A tryptophan near the C-terminus was the most distinctive residue of this binding site, offering a broad aromatic surface on a loop just beyond a strand. It belonged to a ubiquitin-like protein from Gelria sp. Kuro-4, the target of a 74-residue minibinder. Every structure, gain, loss and neutral result described here was estimated by computation, not measured.

Target sequence: MDKRSVNVKFLGEFRDLAGTEQMMVVLESRHTLRDLIHQLCKCVPMLQTLLLKPREEGLAPFSMILNGKEVYSLGDLSQIVPDGSEVTFFFWGVGG

Starting binder: HKETKAEKKARLERLAKLEKKRLDGIAGKVLEYLEAGDEKNKEDIAILKALIKENKDYFKKNFPELAKEIFNND

In silico complex, binder last:
Amino acid sequence: MDKRSVNVKFLGEFRDLAGTEQMMVVLESRHTLRDLIHQLCKCVPMLQTLLLKPREEGLAPFSMILNGKEVYSLGDLSQIVPDGSEVTFFFWGVGG
Amino acid sequence: HKETKAEKKARLERLAKLEKKRLDGIAGKVLEYLEAGDEKNKEDIAILKALIKENKDYFKKNFPELAKEIFNND
Repeated sequence: MDKRSVNVKFLGEFRDLAGTEQMMVVLESRHTLRDLIHQLCKCVPMLQTLLLKPREEGLAPFSMILNGKEVYSLGDLSQIVPDGSEVTFFFWGVGG
Repeated sequence: HKETKAEKKARLERLAKLEKKRLDGIAGKVLEYLEAGDEKNKEDIAILKALIKENKDYFKKNFPELAKEIFNND
């Protein structure tokens, strides 16, 4: 079992819903961005209201910044998250 | 299966439309943060400047006042 720690930071609306500016998330056996989102939804259910918003043709209304590089398409969610990574969540969609 | 010329054109047009939507959304949110003016939004904007700078020509053309605010000294 290869556990990984990810430092998650929250901007704007993500920060408001999470109730914190950052948290450490542990990924157990699967270590993709998709797994991170899944774990966040489990750890902080209120984040589902932003993380699970409908996509338009694969585009979510938010971005992640993985170690300084923006990730915004569903195809990039299979990307592996290195141990000790920083992932920042930023919502840019219009309210629905 | 090799992508046809027509399929490539449609894909590129769709990607351009999505890119515009993303960039407009980012601009709108950063403008919202600037208008609100609180300290946490200032820190958020600092983190987002790299995204805006990667698309400098787009923001200068389409959001000139935001571009002035972000790009003080290009």

That tryptophan, W92, formed the hydrophobic part of the site with target L11, L59, I65 and F90. Binder helix 1 laid L18 against target L59 and I26 against F90 and W92. It also made a row of salt bridges, from binder R14, K21, R22 and K29 to target E57, E56, E70 and E13, respectively. Helix 2 supplied the nonpolar I47, L48 and L51, along with D44, which paired with target R15. Each step made one or more swaps in the parent sequence, meaning the best binder so far.

Step 1, N41→Y + N72→P, improved predicted binding. On helix 2, N41 had only grazed target R15, and the larger tyrosine brushed both G12 and R15. Binder position 72, in a loop, had no lasting contact in either form. Elsewhere, binder R22 gained a hydrogen bond to target Y72, K40 exchanged packing against target R15 for a backbone hydrogen bond, K29 moved from target F90 to F91, and Y33 left F90. The tyrosine may have filled out the rim, or the proline stiffened its loop, but neither was tested alone. Both entered the parent sequence.

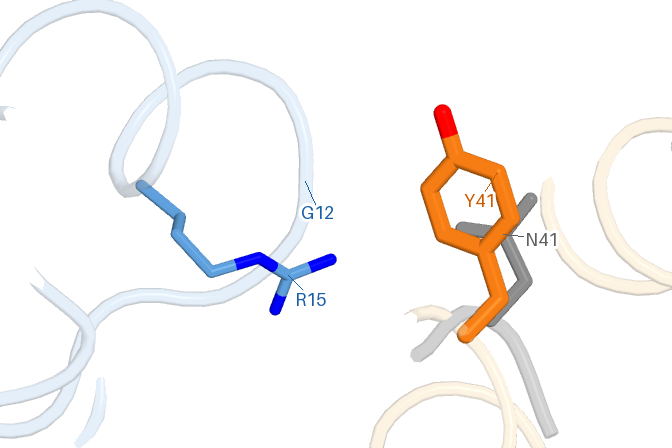
N41→Y beside target G12 and R15, with the old side chain in gray, the new one in orange and target residues in blue. Throughout, dashed lines are the polar contacts of just the one model drawn; some don't hold up in repeat predictions, and the text doesn't count them.

Step 2, L31→K, left predicted binding essentially unchanged. Neither side chain engaged the target from this helix 1 position, which may be why a charge could replace a hydrophobic group. The swap was not kept.

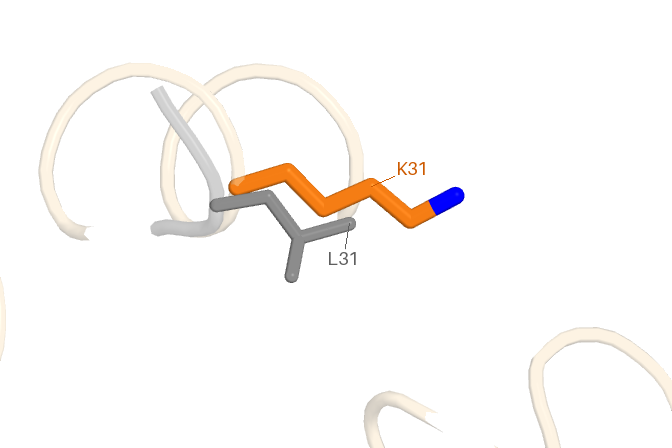
L31→K, with no target residue near enough to draw.

In step 3, R22→L was predicted to impair binding. The helix 1 arginine had formed a salt bridge with target E70, hydrogen-bonded to Y72 and lain against W92. Leucine still reached W92 and picked up target S73 and L74, but could make neither polar interaction. The bridge from binder R14 to target E57 also disappeared. Fresh packing, including binder L18 against target L74, apparently did not repay the lost charge pairs, and R22 stayed.

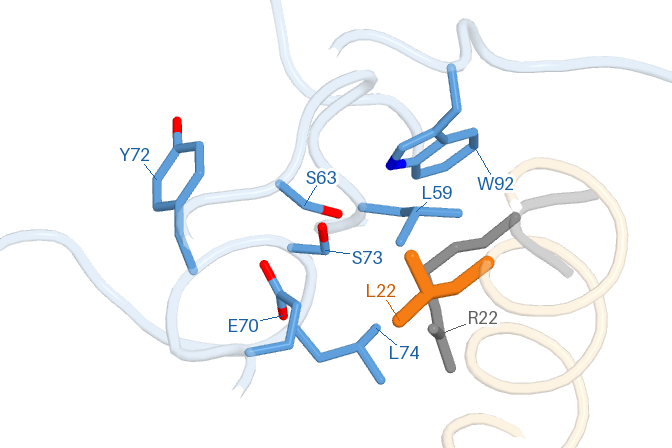
R22→L among target E70, Y72, S73, L74 and W92.

With L18→R + K29→A in step 4, predicted affinity decreased sharply. Binder L18 had rested against target E56, E57 and L59, whereas arginine kept only L59 and formed no salt bridge with either glutamate. Further along helix 1, alanine gave up the lysine's bridge to target E13 and its packing against F91 and W92. Binder I26 also lost W92, and R22 its hydrogen bond to target Y72. Either swap could have done the damage, and both were dropped.

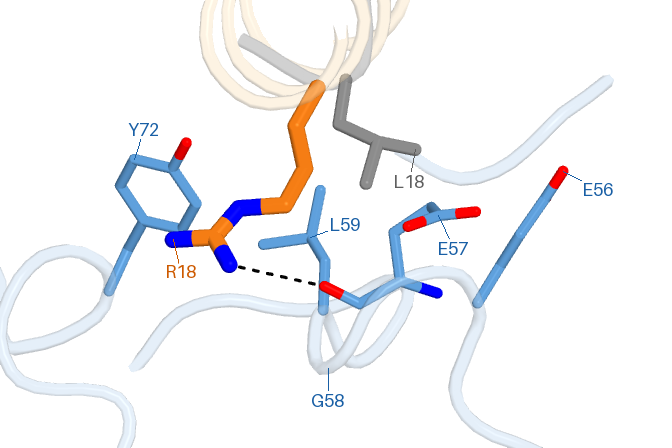
L18→R near target E56, E57, L59 and Y72.

Step 5 introduced G28→K + L34→E, and the modelled interface improved. Neither helix 1 position held a contact with the target before or after. The only difference was the loss of the hydrogen bond between binder R22 and target Y72, so the contacts did not explain the gain. Lysine favors a helix more than glycine does, making a steadier helix one possibility. The pair was carried forward together.

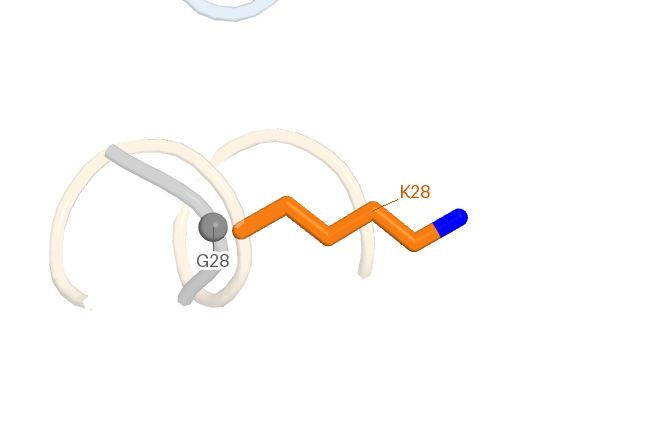
G28→K, with no target residue in drawing range.

Step 6, E3→L + A27→G, was expected to hurt binding badly. Position 3, in a loop, and position 27, in helix 1, had no persistent target partner, and binder R22 merely added packing against target L59. The contacts thus gave no reason for the loss, although a flexible glycine beside binder I26 might have weakened the helix. The parent sequence stood.

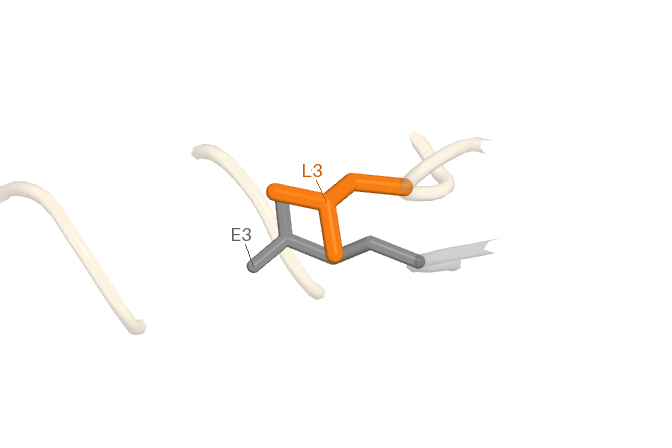
E3→L, with no target residue close enough to appear.

Predicted binding was greatly reduced by L18→F + R22→L in step 7. Phenylalanine left target E56, E57 and L59 for S73, L74 and W92, while the new leucine touched target E70 and W92 with no charge to offer the glutamate. Binder K21 lost its bridge to target E56 and moved onto W92, which binder I26 no longer reached. Helix 1 seemed to have settled differently, trading charge pairs for nonpolar contact. Neither swap was retained.

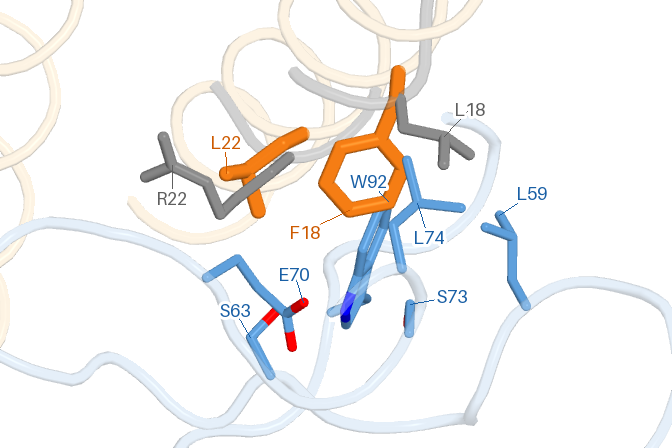
L18→F + R22→L near target L59, E70, S73, L74 and W92, with the old binder laid onto the new pose.

In step 8, E32→D + D44→S made the modelled interface deteriorate severely. Shortening E32 on helix 1 withdrew a negative charge from the vicinity of target E13, which would ordinarily be favorable. On helix 2, serine preserved the hydrogen bond to the backbone of target G12 but lost the aspartate's salt bridge with R15 and its packing against L11. That made D44→S the likelier cause, though it was not isolated. Both swaps were discarded.

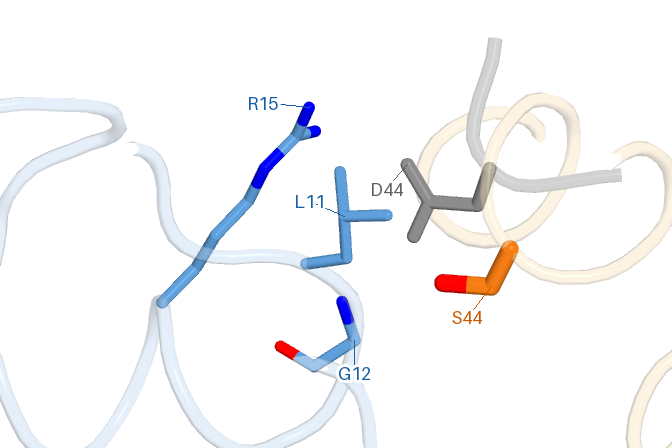
D44→S beside target L11, G12 and R15.

Step 9, E19→L + Y33→T, was predicted to impair binding strongly. In the parent sequence, E19 had no regular target contact, while Y33, also on helix 1, hydrogen-bonded to target E13. The variant could not be placed reliably on the target, so its contacts were unknown. Threonine may have been too short to deliver a hydroxyl to E13, but the leucine could not be ruled out. The variant was set aside.

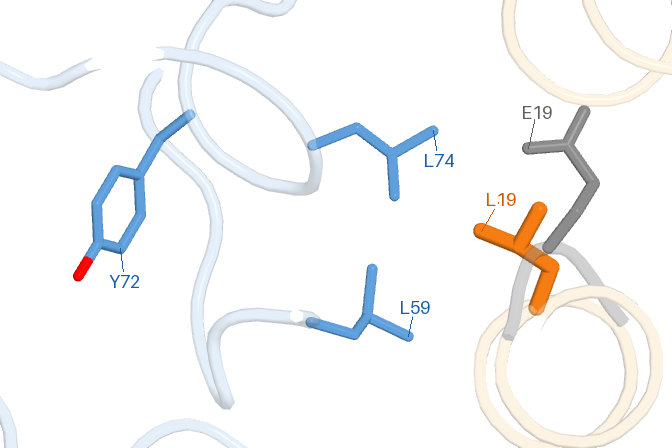
E19→L with target L59, Y72 and L74.

After L18→I + K40→Y in step 10, predicted affinity decreased steeply. Isoleucine, which branches closer to the backbone than leucine, kept target L59 but lost E56 and E57. On helix 2, tyrosine hydrogen-bonded to target R15 and D16 and leaned on R15, at the price of the lysine's salt bridge with D16. The altered shape, the missing charge or both may have been responsible, and neither swap survived.

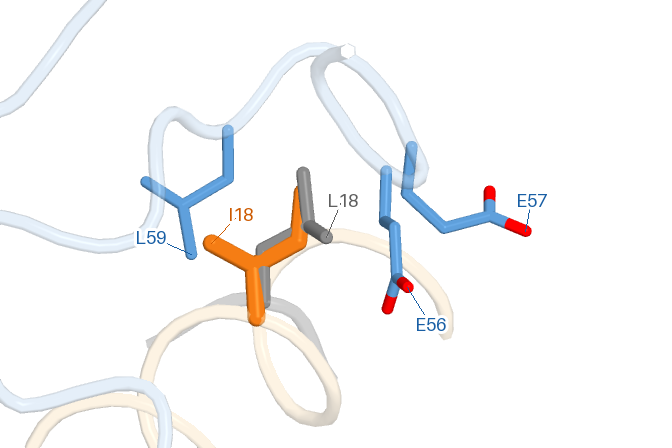
L18→I beside target E56, E57 and L59.

Step 11 tested R22→Y alone, and predicted binding was much reduced. Tyrosine lay against the same target residues as arginine, E70, Y72 and W92, but offered E70 a neutral hydrogen bond in place of a salt bridge. Binder I26 also lost its contact with W92. Together with the leucine result, this suggested that the position needed a positive charge on a long, flexible side chain. Arginine remained.

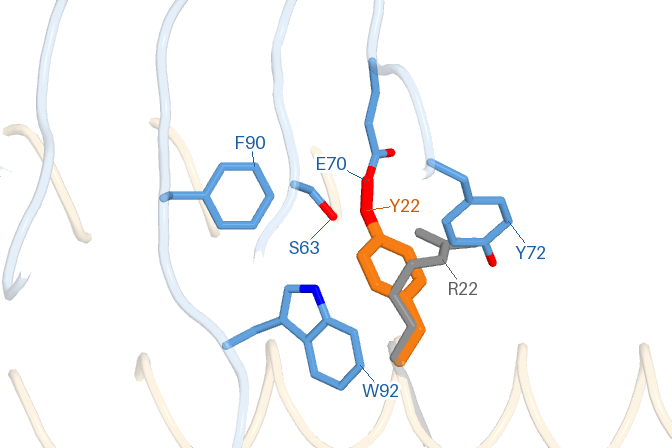
R22→Y among target S63, E70, Y72, F90 and W92.

The swaps of step 12, L48→M + F63→Y, were expected to hurt binding. Methionine met target F90 from helix 2 just as leucine had, and binder loop position 63 engaged the target in neither form. The contacts left the decline unexplained, though methionine's greater flexibility or the added hydroxyl could have carried a cost. The pair was not adopted.

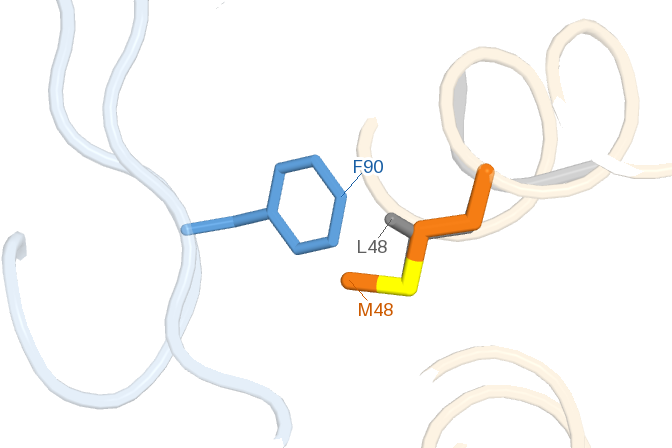
L48→M next to target F90.

Step 13, E19→D, made no appreciable difference to predicted affinity. Glutamate had held no stable contact, and aspartate only skimmed target Y72. Keeping the charge on a shorter side chain seemed to be tolerated, and the parent sequence retained E19.

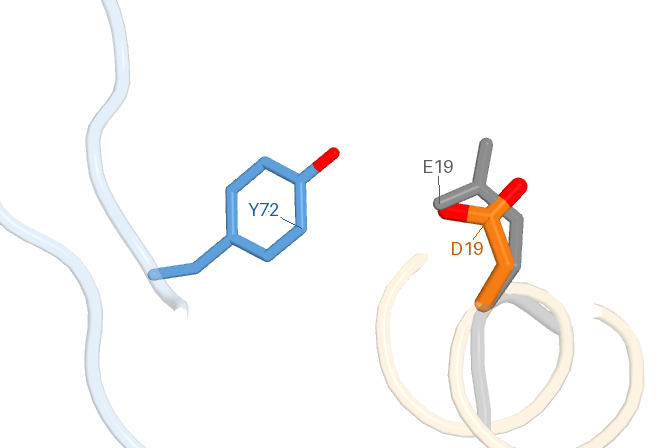
E19→D next to target Y72.

In step 14, L18→F on its own caused the modelled interface to deteriorate sharply. The ring touched target E57 and L59 but not E56, a modest change in contacts for so large a loss. Since variants with arginine or isoleucine here had also fared badly, leucine's particular shape probably mattered more than hydrophobicity alone. L18 was kept.

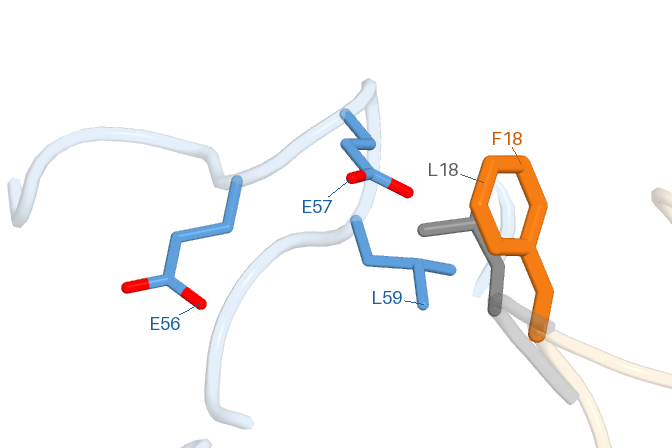
L18→F beside target E56, E57 and L59.

Step 15, R14→K + I47→K, brought a large decrease in predicted affinity. On helix 1, R14 had packed and formed a salt bridge with target E57, and the shorter lysine did neither despite having the same charge. On helix 2, K47 still touched target L11 but brought a charge to a nonpolar patch, where shedding water is costly. Both were plausible causes, and both swaps were left behind.

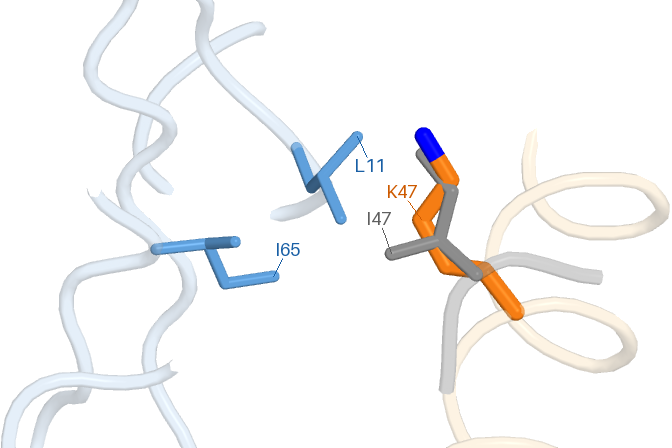
I47→K near target L11 and I65.

Step 16, F59→Y, was predicted to improve binding. Neither ring at this helix 2 position made lasting contact with the target, yet helix 1 gained polar interactions. Binder R14 hydrogen-bonded to the backbone of target E57, K17 formed a salt bridge with that same glutamate, and E19 hydrogen-bonded to target Y72. The added hydroxyl presumably acted indirectly, perhaps by adjusting how the helices sat together. The swap joined the parent sequence.

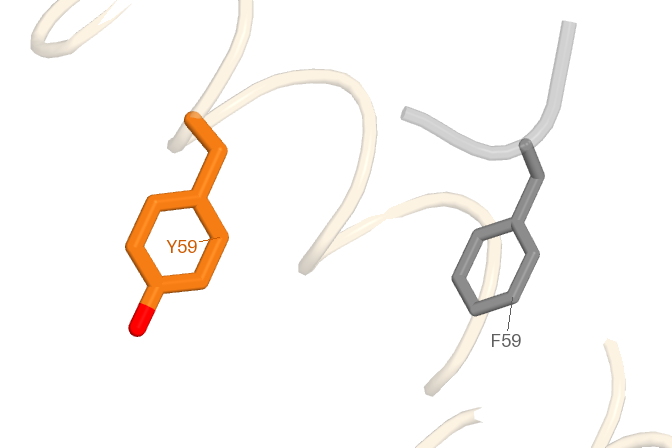
F59→Y, with the old binder laid onto the new pose and no target residue near enough to draw.

The best design overall carried G28→K + L34→E + N41→Y + F59→Y + N72→P. Its predicted binding was greatly improved over the start, and its interface was modelled with confidence.

Final binder: HKETKAEKKARLERLAKLEKKRLDGIAKKVLEYEEAGDEKYKEDIAILKALIKENKDYYKKNFPELAKEIFPND

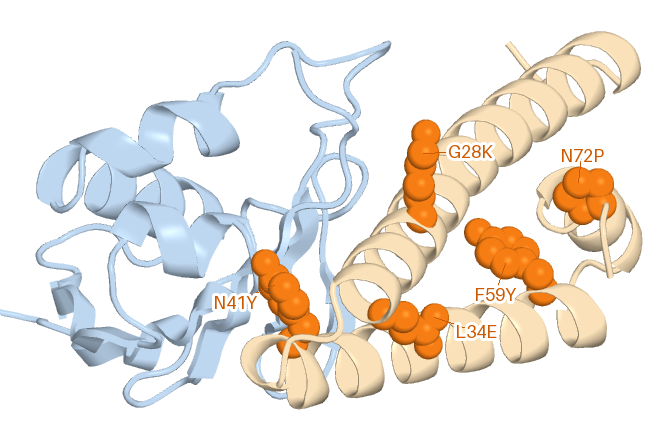
The whole final complex, with the target in pale blue, the binder in pale orange and side chains that differ from the start as orange spheres.

Against this target, the predictions favored aliphatic packing flanked by matched charges. On the binder, that meant leucine at 18 against target L59, I26 against target F90 and W92, and I47, L48 and L51 over the patch formed by target L11 and F90. Long positive side chains at binder positions 14, 17, 21, 22 and 29 met the target's glutamates, while binder K40 and D44 paired with target D16 and R15, and binder Y33 reached target E13. Single swaps gave the firmest support to binder L18 and R22, whereas the case for the others rested on paired swaps or on contacts alone.

The predictions disfavored variants that traded a salt bridge for packing or a neutral hydrogen bond, reshaped binder L18, put a charge beside target L11 or added a glycine to helix 1. They favored preserving the central contact residues and seeking gains at the rim and in the binder's supporting framework.